The target, a bacterial nucleoside-diphosphate-sugar epimerase: MRVFVTGATGNIGSNVVRELIAAGHQVLGLCRSQEKAAALAAAGAEVLHGTLEDIDVLKSGASQSDGVIHLAFNHDFSRFAANCEDDRRVIATLAMALAGSARPLVITSGTPIANTVPGEPAREDNAIVGSDKHPRAASEEAAILASEIGVNVSVVRLPQVHDPVSQGLITPLIEIYRQKGVCAYVGDGQSRWPAAHFSDVARLYRLVVERAEPGARYHAVAEEGIPMRDIAETIGRRLNLPVESVEKEEAGNYFGWLALFAGHDMPASSAKTRQKLGWEPTGPKLLADLAELRLAGA

The starting design, an 84-residue minibinder: DFLFFDFESPPEKLIYELPMFMADFFWFDDDFGFDEEAFSEFNQIFSDFYSSGADESSFEDFEEKVKSFFDEYGFDFDEFYKAL

In silico complex, binder last:
């Protein structure tokens, strides 16, 4: 297939590009950065220069391709809700370029959008939270609308995606631990964060675009939920830092902006994803990557 | 549950919007222009806010610190604030 990939130069996107090319697909990568364009071309992808604001570039990339993997999101420093509405517009643009055909559009979401049943892991078939409560749900709402007009859209929901260098929200957590000199967790530390290695996530995107099943929902989850205490203890051993519990009432003092998430239970299941695709994670586990942490400037 | 705030005031929106922005950036592992010093200053603004009890005067101090952070790193606080 010829696959148009937005976000092709990001950490997830670069792994998806390599996976697709290794499987014999052709890749057209959207790239806003001239510096990153050379790396994308060196990986074997064709480069399409532009940004998410360039409607004609998005239409051109989608129209000349057999499928689209949409990973990009405008993270230019701005109001978060407005950036989420921008993604609604981008998804609508990509969908309209594919209208009248069976060519797949794969869009990106996060597992918390499906954490709508208290005390249970997010499942692929769960009702989603609305964008009025979680602005990032705008991406999935746009996908639902595109499906209703007959576009072949599927959704991949991401957990903490990791290697020894980058681990989602755990990366800023590690920086807080280093600055404070203590690895803290909230209460009993039993709130859980889901995880998958970059290589497993990249392989899932390939399987999803190849399957091209309209309206499907997928969870790129290798580990359903790692307790935050286990995360803190593993980092503490790796960095030779003490580990302590903080009370919920003191989480803001310790975690700062991350306090909104540090005690939040967000487990997710990929049971249906594995059954439908035969997808089996084979990459390192989260705690193994945290035991092998590679810090910038170290 | 994610934290959802019934916002009638821009300072309360800042407490929600800025962490959600940062979390989304790291969750999806995108290219972002913050350096280690900027990250540390950003986090300290929130730690100071929570340490001061999160009352009305704490919101005023928080808003001033966020404005100073925006000015230091070349962001337009007034444009961002109006969009809230």
């Amino acid at each position: 297939m010829r696959v148009f990939v937005t976000g092709a130069t990001g950490n997830i996107g670069s792994n998806v590009v390599r996976e697709l090319i290794a499987a014999g697909h052709q890749v057209l990568g959207l790239c806003r950065s001239q510096e990153k364009a050379a790396a994308l071309a060196a990986a074997g992808a064709e480069v399409l220069h532009g940004t998410l604001e360039d409607i004609d570039v998005l239409k051109s990339g989608a129209s000349q391709s057999d499928g689209v993997i949409h990973l990009a999101f405008n993270h230019d420093f701005s109001r978060f809700a407005a950036n989420c509405e921008d993604d609604r517009r981008v998804i609508a643009t990509l969908a309209m370029a594919l209208a009248g055909s069976a060519r797949p559009l794969v869009i990106t979401s996060g597992t918390p959008i499906a954490n709508t049943v208290p005390g249970e892991p997010a499942r692929e078939d769960n009702a989603i939270v609305g964008s009025d409560k979680h602005p990032r749900a705008a991406s999935e709402e746009a996908a639902i609308l595109a499906s209703e007009i007959g576009v072949n859209v599927s959704v991949v929901r991401l957990p903490q995606v990791h290697d020894p260098v980058s681990q989602g929200l755990i990366t800023p957590l590690i920086e807080i631990y280093r600055q404070k000199g203590v690895c803290a967790y909230v209460g009993d530390g039993q709130s859980r964060w889901p995880a998958a290695h970059f290589s497993d996530v990249a392989r899932l995107y390939r399987l999803v675009v190849e399957r091209a099943e309209p309206g499907a929902r997928y969870h790129a989850v290798a580990e359903e939920g790692i307790p935050m205490r286990d995360i803190a203890e593993t980092i503490g051993r790796r960095l030779n830092l003490p580990v302590e519990s903080v009370e919920k009432e003191e989480a803001g003092n310790y975690f700062g902006w991350l306090a909104l998430f540090a005690g939040h239970d967000m487990p997710a299941s990929s049971a249906k994803t594995r059954q439908k695709l035969g997808w089996e994670p084979t990459g390192p586990k989260l705690l193994a990557d945290l035991a092998e942490l590679r810090l910038a400037g170290a | 549950d994610f934290l959802f705030f019934d916002f009638e005031s821009p300072p309360e929106k800042l407490i929600y919007e800025l962490p959600m922005f940062m979390a989304d950036f790291f969750w999806f592992d995108d290219d972002f222009g913050f350096d280690e010093e900027a990250f540390s200053e950003f986090n300290q603004i929130f730690s100071d806010f929570y340490s001061s009890g999160a009352d009305e005067s704490s919101f005023e101090d928080f808003e001033e610190k966020v404005k100073s952070f925006f000015d230091e790193y070349g962001f337009d606080f007034d444009e961002f604030y109006k969009a809230l």

The site combined a pocket, lined by target Thr108 to Gly110, Arg136 and Leu158 to Gln160, with hydrophobic patches around target Phe77 and Trp257. The binder's first helix reached into the pocket, its second lay against the Trp257 patch, and its later segments met the Phe77 loop. All structures here were computed, and every verdict on binding was a prediction from the modeled interface, with nothing measured. The starting design served as the first baseline.

## Trial 1: Positions 16 and 43

Tyr16 to Met changed a first-helix residue that grazed target Lys133 and Pro135. Asn43 to Ser shortened a second-helix residue that lay against target Ile176 and Trp257 and hydrogen-bonded to the Trp257 backbone.

The pair ranked lower and was dropped. Met16 reached target Leu260, while Ser43 still hydrogen-bonded to Trp257 but lost the packing. Serine may have been too short for this spot, though either substitution could have been responsible.

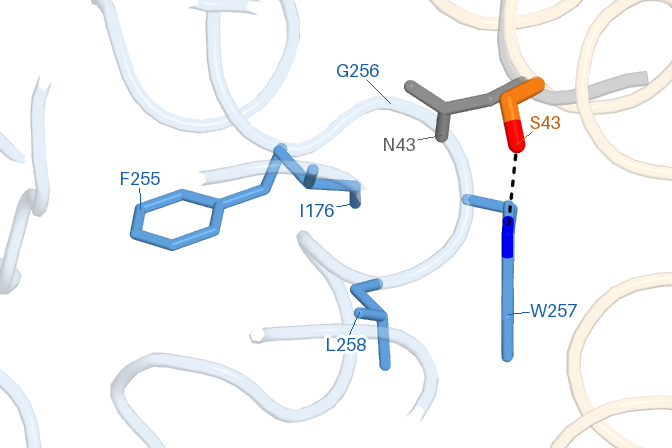
Asn43 to Ser near target Ile176 and Trp257, with the old side chain gray, the new one orange and target residues blue. Dashes in these pictures mark polar contacts in a single prediction; the text counts only contacts that most of the models share.

## Trial 2: Positions 22, 25 and 39

Met22 to Arg and Phe25 to Tyr, in the first helix, came with Phe39 to Gln in the second. Met22 had touched target Trp257, Phe25 target His75, and Phe39 target Pro172, Glu175, Ile176 and Trp257.

The variant was predicted to bind far worse and could not be placed reliably on the target. Replacing hydrophobic neighbors of Trp257 with charged and polar groups was a plausible cause.

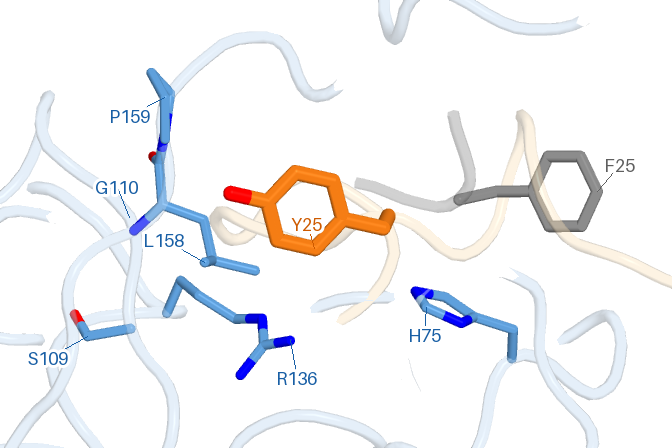
Phe25 to Tyr, overlaid on the baseline's pose near target His75 and Arg136.

## Trial 3: Positions 24 and 36

Asp24 to Glu lengthened a first-helix acid that hydrogen-bonded to target His75 and formed a salt bridge with target Arg136. Glu36 to Arg reversed a second-helix charge lying between target Glu175 and Arg178.

The ranking hardly moved, so the baseline stayed. Glu24 kept the salt bridge but lost the His75 bonds. Arg36 paired with Glu175 while approaching Arg178, probably exchanging one mix of attraction and repulsion for another.

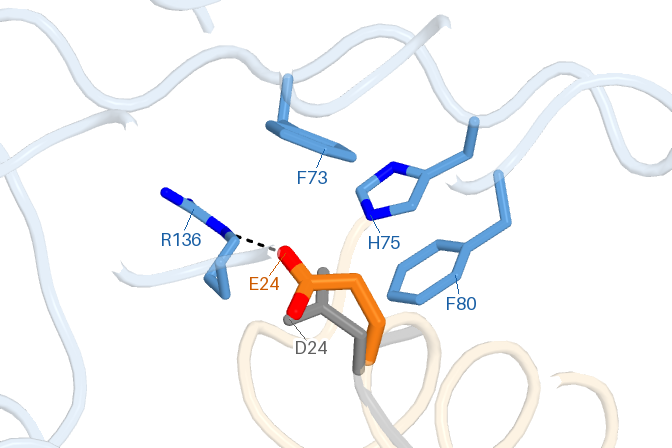
Asp24 to Glu beside target His75, Phe80 and Arg136.

## Trial 4: Positions 28 and 42

Phe28 to Glu replaced the ring at the end of the first helix, which sat against target Thr108, Ser109, Gly110, Arg136 and Leu158. Phe42 to Leu altered a second-helix contact with target Trp257.

This design came out behind in the prediction. Glu28 formed a salt bridge with Arg136 but gave up most of the pocket, and Leu42 made no lasting contact. The new charge pair apparently did not repay the lost packing.

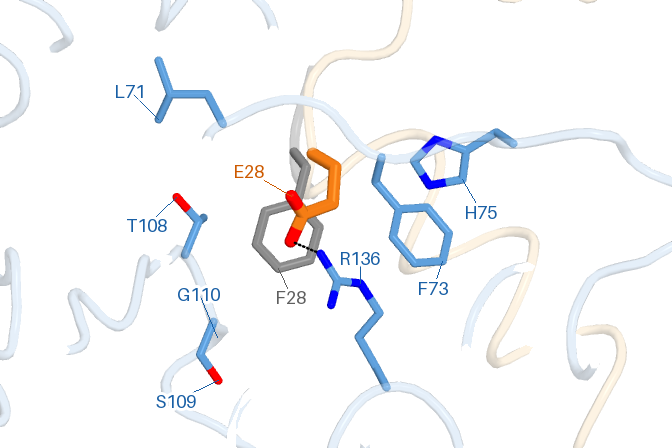
Phe28 to Glu among target His75, Thr108, Ser109 and Arg136.

## Trial 5: Positions 28, 34 and 42

Phe28 to Trp enlarged the pocket ring. It came with Phe34 to Leu, at a loop contact with target Phe77, and Phe42 to Tyr, beside target Trp257.

Together they were expected to reduce affinity. Trp28 touched target His75 but not Gly110 or Leu158, Leu34 only brushed Phe77, and Tyr42 stayed on Trp257. The indole may have fitted the pocket poorly, and the looser loop contact may have added to the cost.

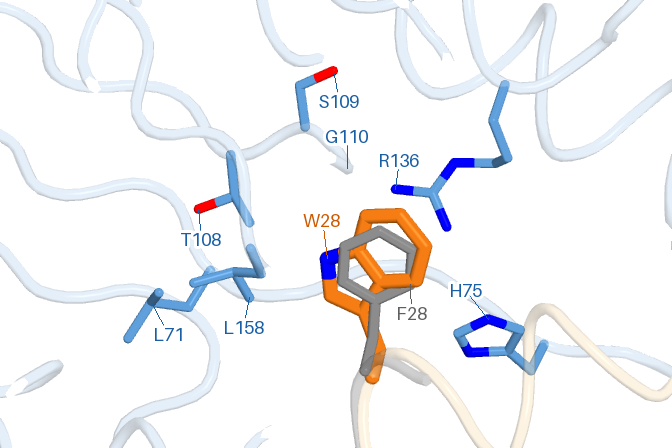
Phe28 to Trp with target His75, Gly110, Arg136 and Leu158.

## Trial 6: Positions 27 and 46

Trp27 to Ser was paired with Phe46 to Thr. From the first helix, Trp27 had nestled among target Pro112, Pro159, Gln160, Leu169 and Met266, hydrogen-bonding to the backbone of Leu158 and Pro159. Phe46, in the second, had covered target Gly256 and Trp257.

The result ranked far lower, and its position on the target was uncertain. Small polar side chains probably could not fill the space these rings had occupied.

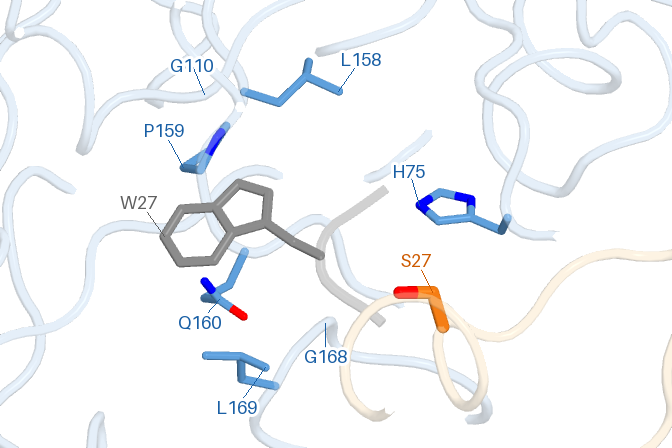
Trp27 to Ser, superimposed on the baseline's pose near target Pro159, Gln160 and Leu169.

## Trial 7: Positions 19 and 21

Pro19 to Gln and Phe21 to Gly both fell in the first helix. Pro19 had rested on target Trp257 and Leu260, and Phe21 on target His75, Asp76, Phe77 and Phe80.

The pair was predicted to bind better and became the baseline. Gln19 kept proline's partners and added a hydrogen bond to the Trp257 backbone. Gly21 made little contact, but binder Phe28 now reached His75 and binder Phe42 reached Phe77. The new bond, the room freed for other rings, or both could explain the gain.

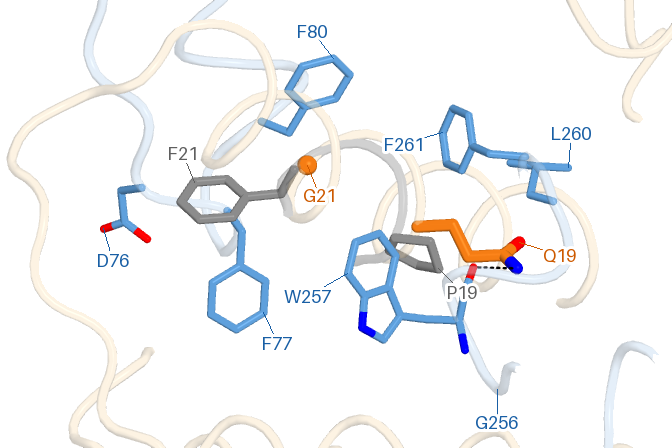
Pro19 to Gln and Phe21 to Gly with target Phe77, Phe80, Trp257 and Leu260.

## Trial 8: Positions 4, 19 and 50

This trial combined Phe4 to Leu, Gln19 to Leu and Tyr50 to Leu. Phe4, in the opening loop, had touched target Val129, Gln19 had bonded to the target Trp257 backbone, and Tyr50, in the second helix, had met target Gly252.

In the prediction, the variant fell far behind the new baseline. Leu19 and Leu50 kept their packing partners, while Leu4 disengaged. Leucine's side chain cannot hydrogen-bond, so the lost bond at position 19 was a likely contributor.

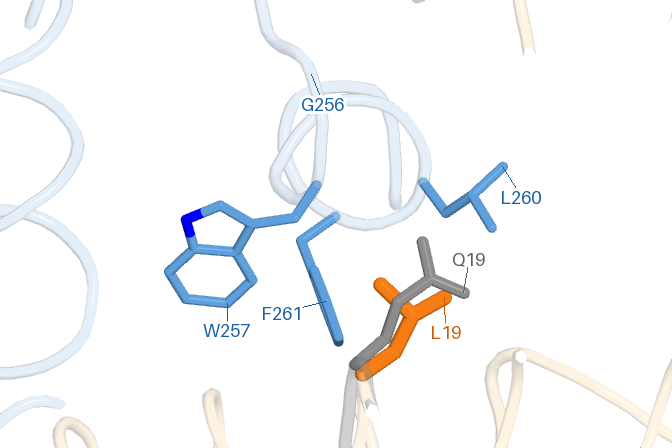
Gln19 to Leu beside target Trp257 and Leu260.

## Trial 9: Positions 16, 26 and 42

Tyr16 to Phe, Phe26 to Trp and Phe42 to Tyr exchanged aromatic residues. Tyr16 had touched target Leu260 and bonded to the target Lys133 backbone. Phe26, in the first helix, had met target Leu169, Pro172 and Trp257, and Phe42 had spanned target Phe77 and Trp257.

Predicted binding was about the same, and none was kept. Phe16 lost the hydrogen bond, Trp26 added target Thr171, and Tyr42 retained only Phe77. Modest gains and losses may have canceled.

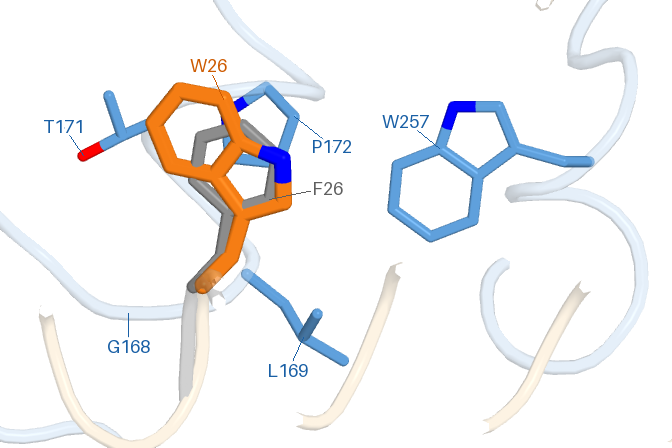
Phe26 to Trp near target Leu169, Thr171, Pro172 and Trp257.

## Trial 10: Positions 19 and 28

Gln19 to Asn shortened the amide that bonded to target Trp257, and Phe28 to Ile put a branched side chain in place of the pocket ring.

These substitutions were expected to hurt greatly. Asn19 touched only target Leu260, and Ile28 only target His75. Both seemed to lack the necessary reach, despite remaining polar and hydrophobic, respectively.

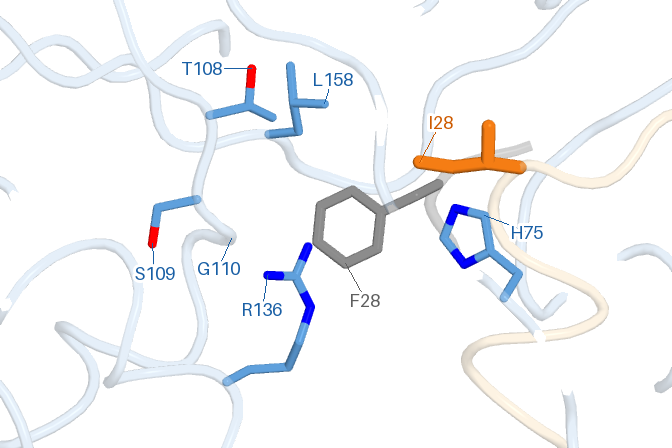
Phe28 to Ile with target His75, Thr108, Gly110 and Leu158.

## Trial 11: Positions 18, 22 and 28

The first helix received Leu18 to Tyr, Met22 to Lys and Phe28 to Tyr. Leu18 had leaned on target Phe77, Met22 had bridged target Phe77 and Trp257, and Phe28 had filled the pocket.

The design ranked far below the baseline. Tyr18 and Lys22 both touched Trp257 but left Phe77. Tyr28 kept much of its packing and hydrogen-bonded to the target Gly110 backbone. That bond may have been outweighed by uncovering Phe77 and placing a charge in a hydrophobic patch.

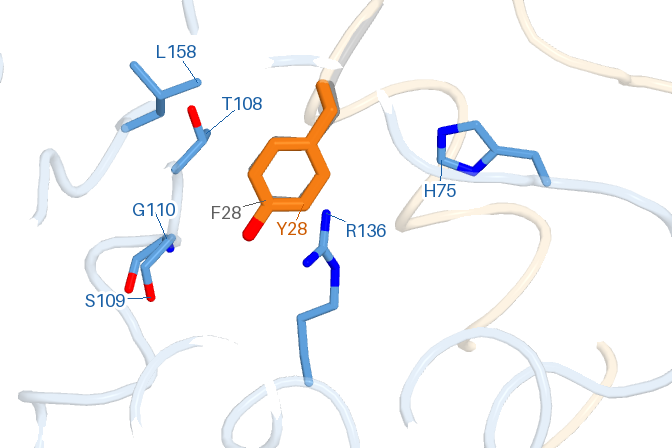
Phe28 to Tyr among target Ser109, Gly110, Arg136 and Leu158.

## Trial 12: Positions 30 and 36

Asp30 to Trp changed a loop residue touching target His75. Glu36 to Leu removed the charge between target Glu175 and Arg178.

No real change in affinity was predicted, and the baseline stood. Trp30 found no stable partner. Leu36 stayed against Glu175, shedding both a salt bridge and a repulsion, which again suggested that charge there had little net effect.

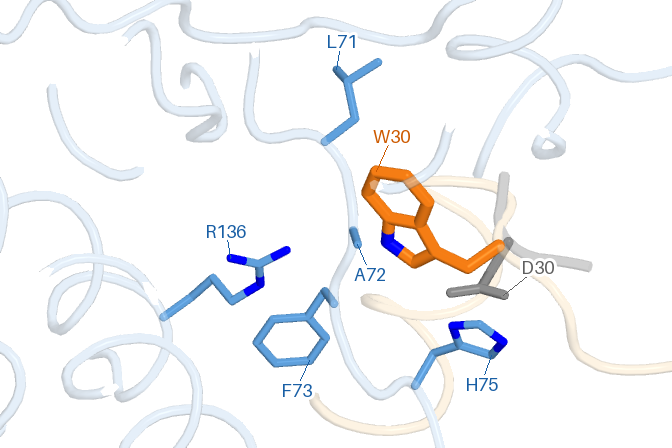
Asp30 to Trp near target Phe73 and His75.

## Trial 13: Positions 17, 32 and 40

Glu17 to Tyr, Phe32 to Asp and Ser40 to Tyr spanned the first two helices and their connecting loop. Glu17 had skimmed target Phe80, Ala81 and Pro135, Phe32 had no consistent contact, and Ser40 had just reached target Gln179.

The combination came out ahead in the prediction and was carried forward as the baseline. Tyr17 settled on Ala81 and Pro135, Asp32 formed a salt bridge with target Lys36, and Tyr40 lay against target Glu175 and Gln179, hydrogen-bonding to the former. Each engaged an underused position, so any could have contributed.

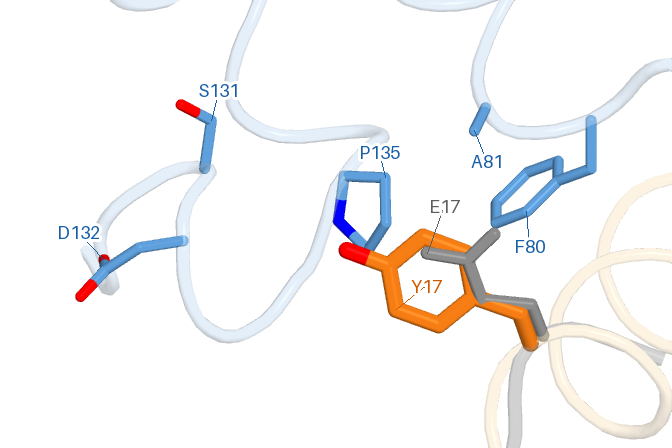
Glu17 to Tyr beside target Phe80, Ala81 and Pro135.

## Trial 14: Positions 19, 21 and 83

Gln19 to Ser shortened the side chain bonded to target Trp257, and Gly21 to Phe restored a ring where glycine had grazed target Phe77 and Phe80. Ala83 to Asp changed a fourth-helix residue in faint contact with target Ala81 and Ala82.

The variant was predicted to bind worse. Ser19 kept only target Leu260, Phe21 regained most of its original partners, and Asp83 remained peripheral. Binder Phe28 lost target His75 and binder Phe34 lost Phe77, so crowding by Phe21 may have compounded the missing hydrogen bond.

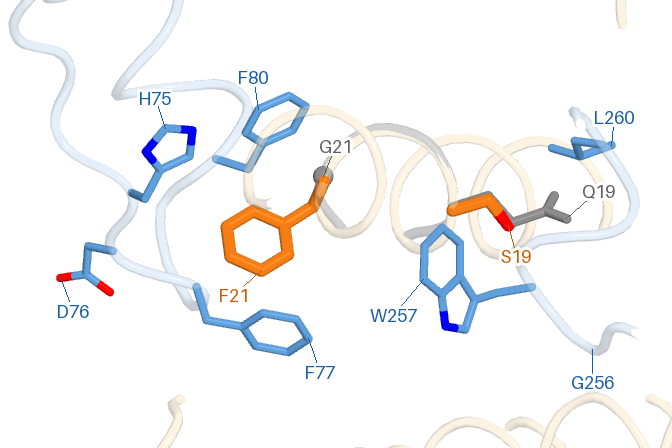
Gln19 to Ser and Gly21 to Phe with target His75, Phe77, Trp257 and Leu260.

## Trial 15: Positions 26 and 46

Phe26 to Leu and Phe46 to Glu replaced rings flanking target Trp257. Phe26 had also touched target Pro172, and Phe46 target Gly256.

A large drop in affinity was predicted. The new residues' own contacts did not explain it: both kept their partners, and Glu46 added a bond to the Trp257 backbone. However, binder Gln19 lost its bond to that backbone and binder Phe39 left target Glu175 and Ile176, suggesting a wider disturbance. Partly burying an acid may also have been costly.

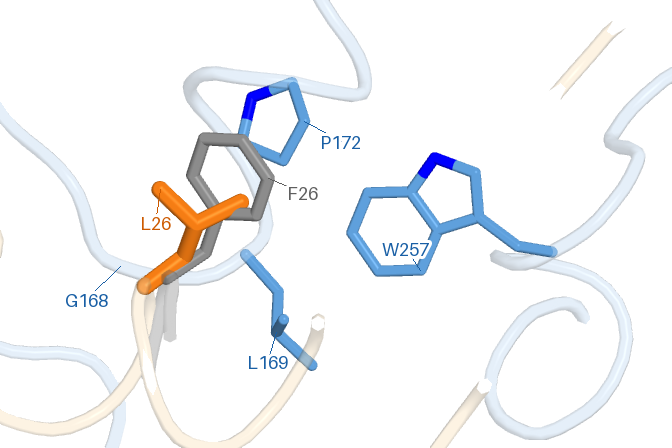
Phe26 to Leu near target Pro172 and Trp257.

## Trial 16: Positions 1, 4 and 51

Asp1 to Ser and Phe4 to Tyr altered the opening loop, and Ser51 to Ala the second helix. Asp1 had no regular partner, Phe4 had touched target Val129, and Ser51 had hydrogen-bonded to target Asn253.

The variant ranked level with the baseline and was not adopted. Ser1 brushed target His264, Tyr4 bonded to the target Thr116 backbone, and Ala51 lost its bond. These outlying positions appeared tolerant.

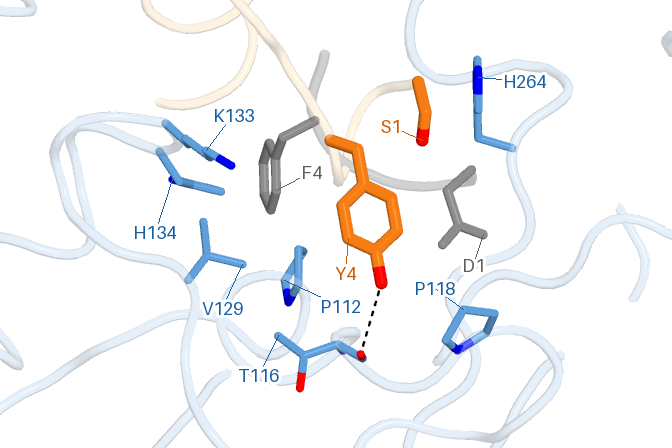
Phe4 to Tyr and Asp1 to Ser with target Thr116, Val129 and His264.

## Trial 17: Positions 22, 23 and 26

Met22 to Trp, Ala23 to Val and Phe26 to Ile clustered in the first helix. Met22 had contacted target Phe77 and Trp257, Ala23 target Phe261, and Phe26 target Pro172 and Trp257.

This set ranked much lower. All three kept their partners, and Val23 and Ile26 gained others, including target Leu169. Yet binder Asp24 lost its hydrogen bond to target His75, and binder Phe28 lost contact with it. Extra bulk may have displaced the helix, and beta-branched residues also tend to destabilize helices.

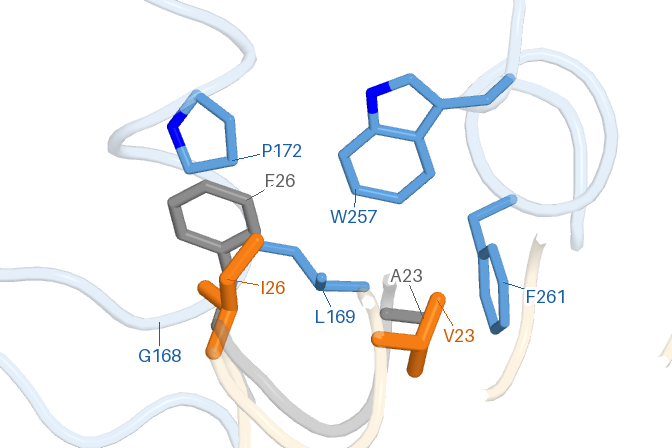
Phe26 to Ile and Ala23 to Val among target Leu169, Pro172, Trp257 and Phe261.

## The best design and what the predictions favored

The highest-ranked design came from trial 13: DFLFFDFESPPEKLIYYLQMGMADFFWFDDDDGFDEEAFYEFNQIFSDFYSSGADESSFEDFEEKVKSFFDEYGFDFDEFYKAL

It carried Glu17 to Tyr, Pro19 to Gln, Phe21 to Gly, Phe32 to Asp and Ser40 to Tyr. It was predicted to bind better than the starting design, with a confidently modeled interface.

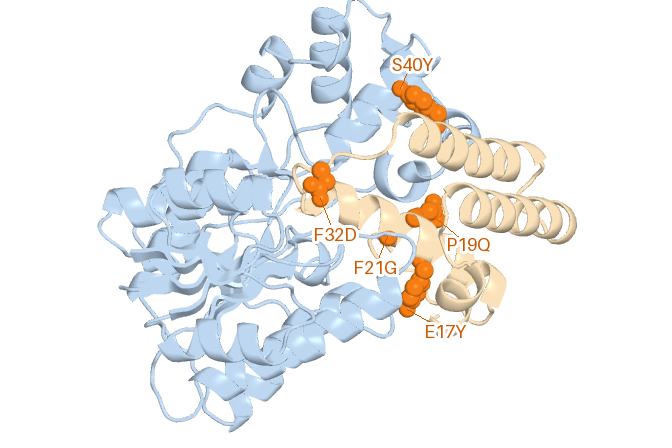
The final complex, with the target pale blue, the binder pale orange and side chains that differ from the start as orange spheres.

Because substitutions always came in groups, preferences at single positions remained inferences. In the pocket, the predictions favored binder Trp27 and Phe28, with an acid at position 24 facing target Arg136. Around target Trp257, they favored binder Met22, a small Ala23, aromatic rings at 26, 39 and 46, and the amides Gln19 and Asn43, which reached the target backbone. Gly21 accompanied Gln19 in the better-ranked designs, and tyrosines at 17 and 40 with an acid at 32 extended the interface. Binder positions 1, 30, 36 and 51 tolerated the changes tried.

The predictions disfavored designs that put small polar or charged side chains in place of the central hydrophobic residues, shortened or removed the amide at 19, or crowded the first helix. Every design that replaced Phe28, whether with Glu, Trp, Ile or Tyr, ranked lower, even when it gained a salt bridge or hydrogen bond.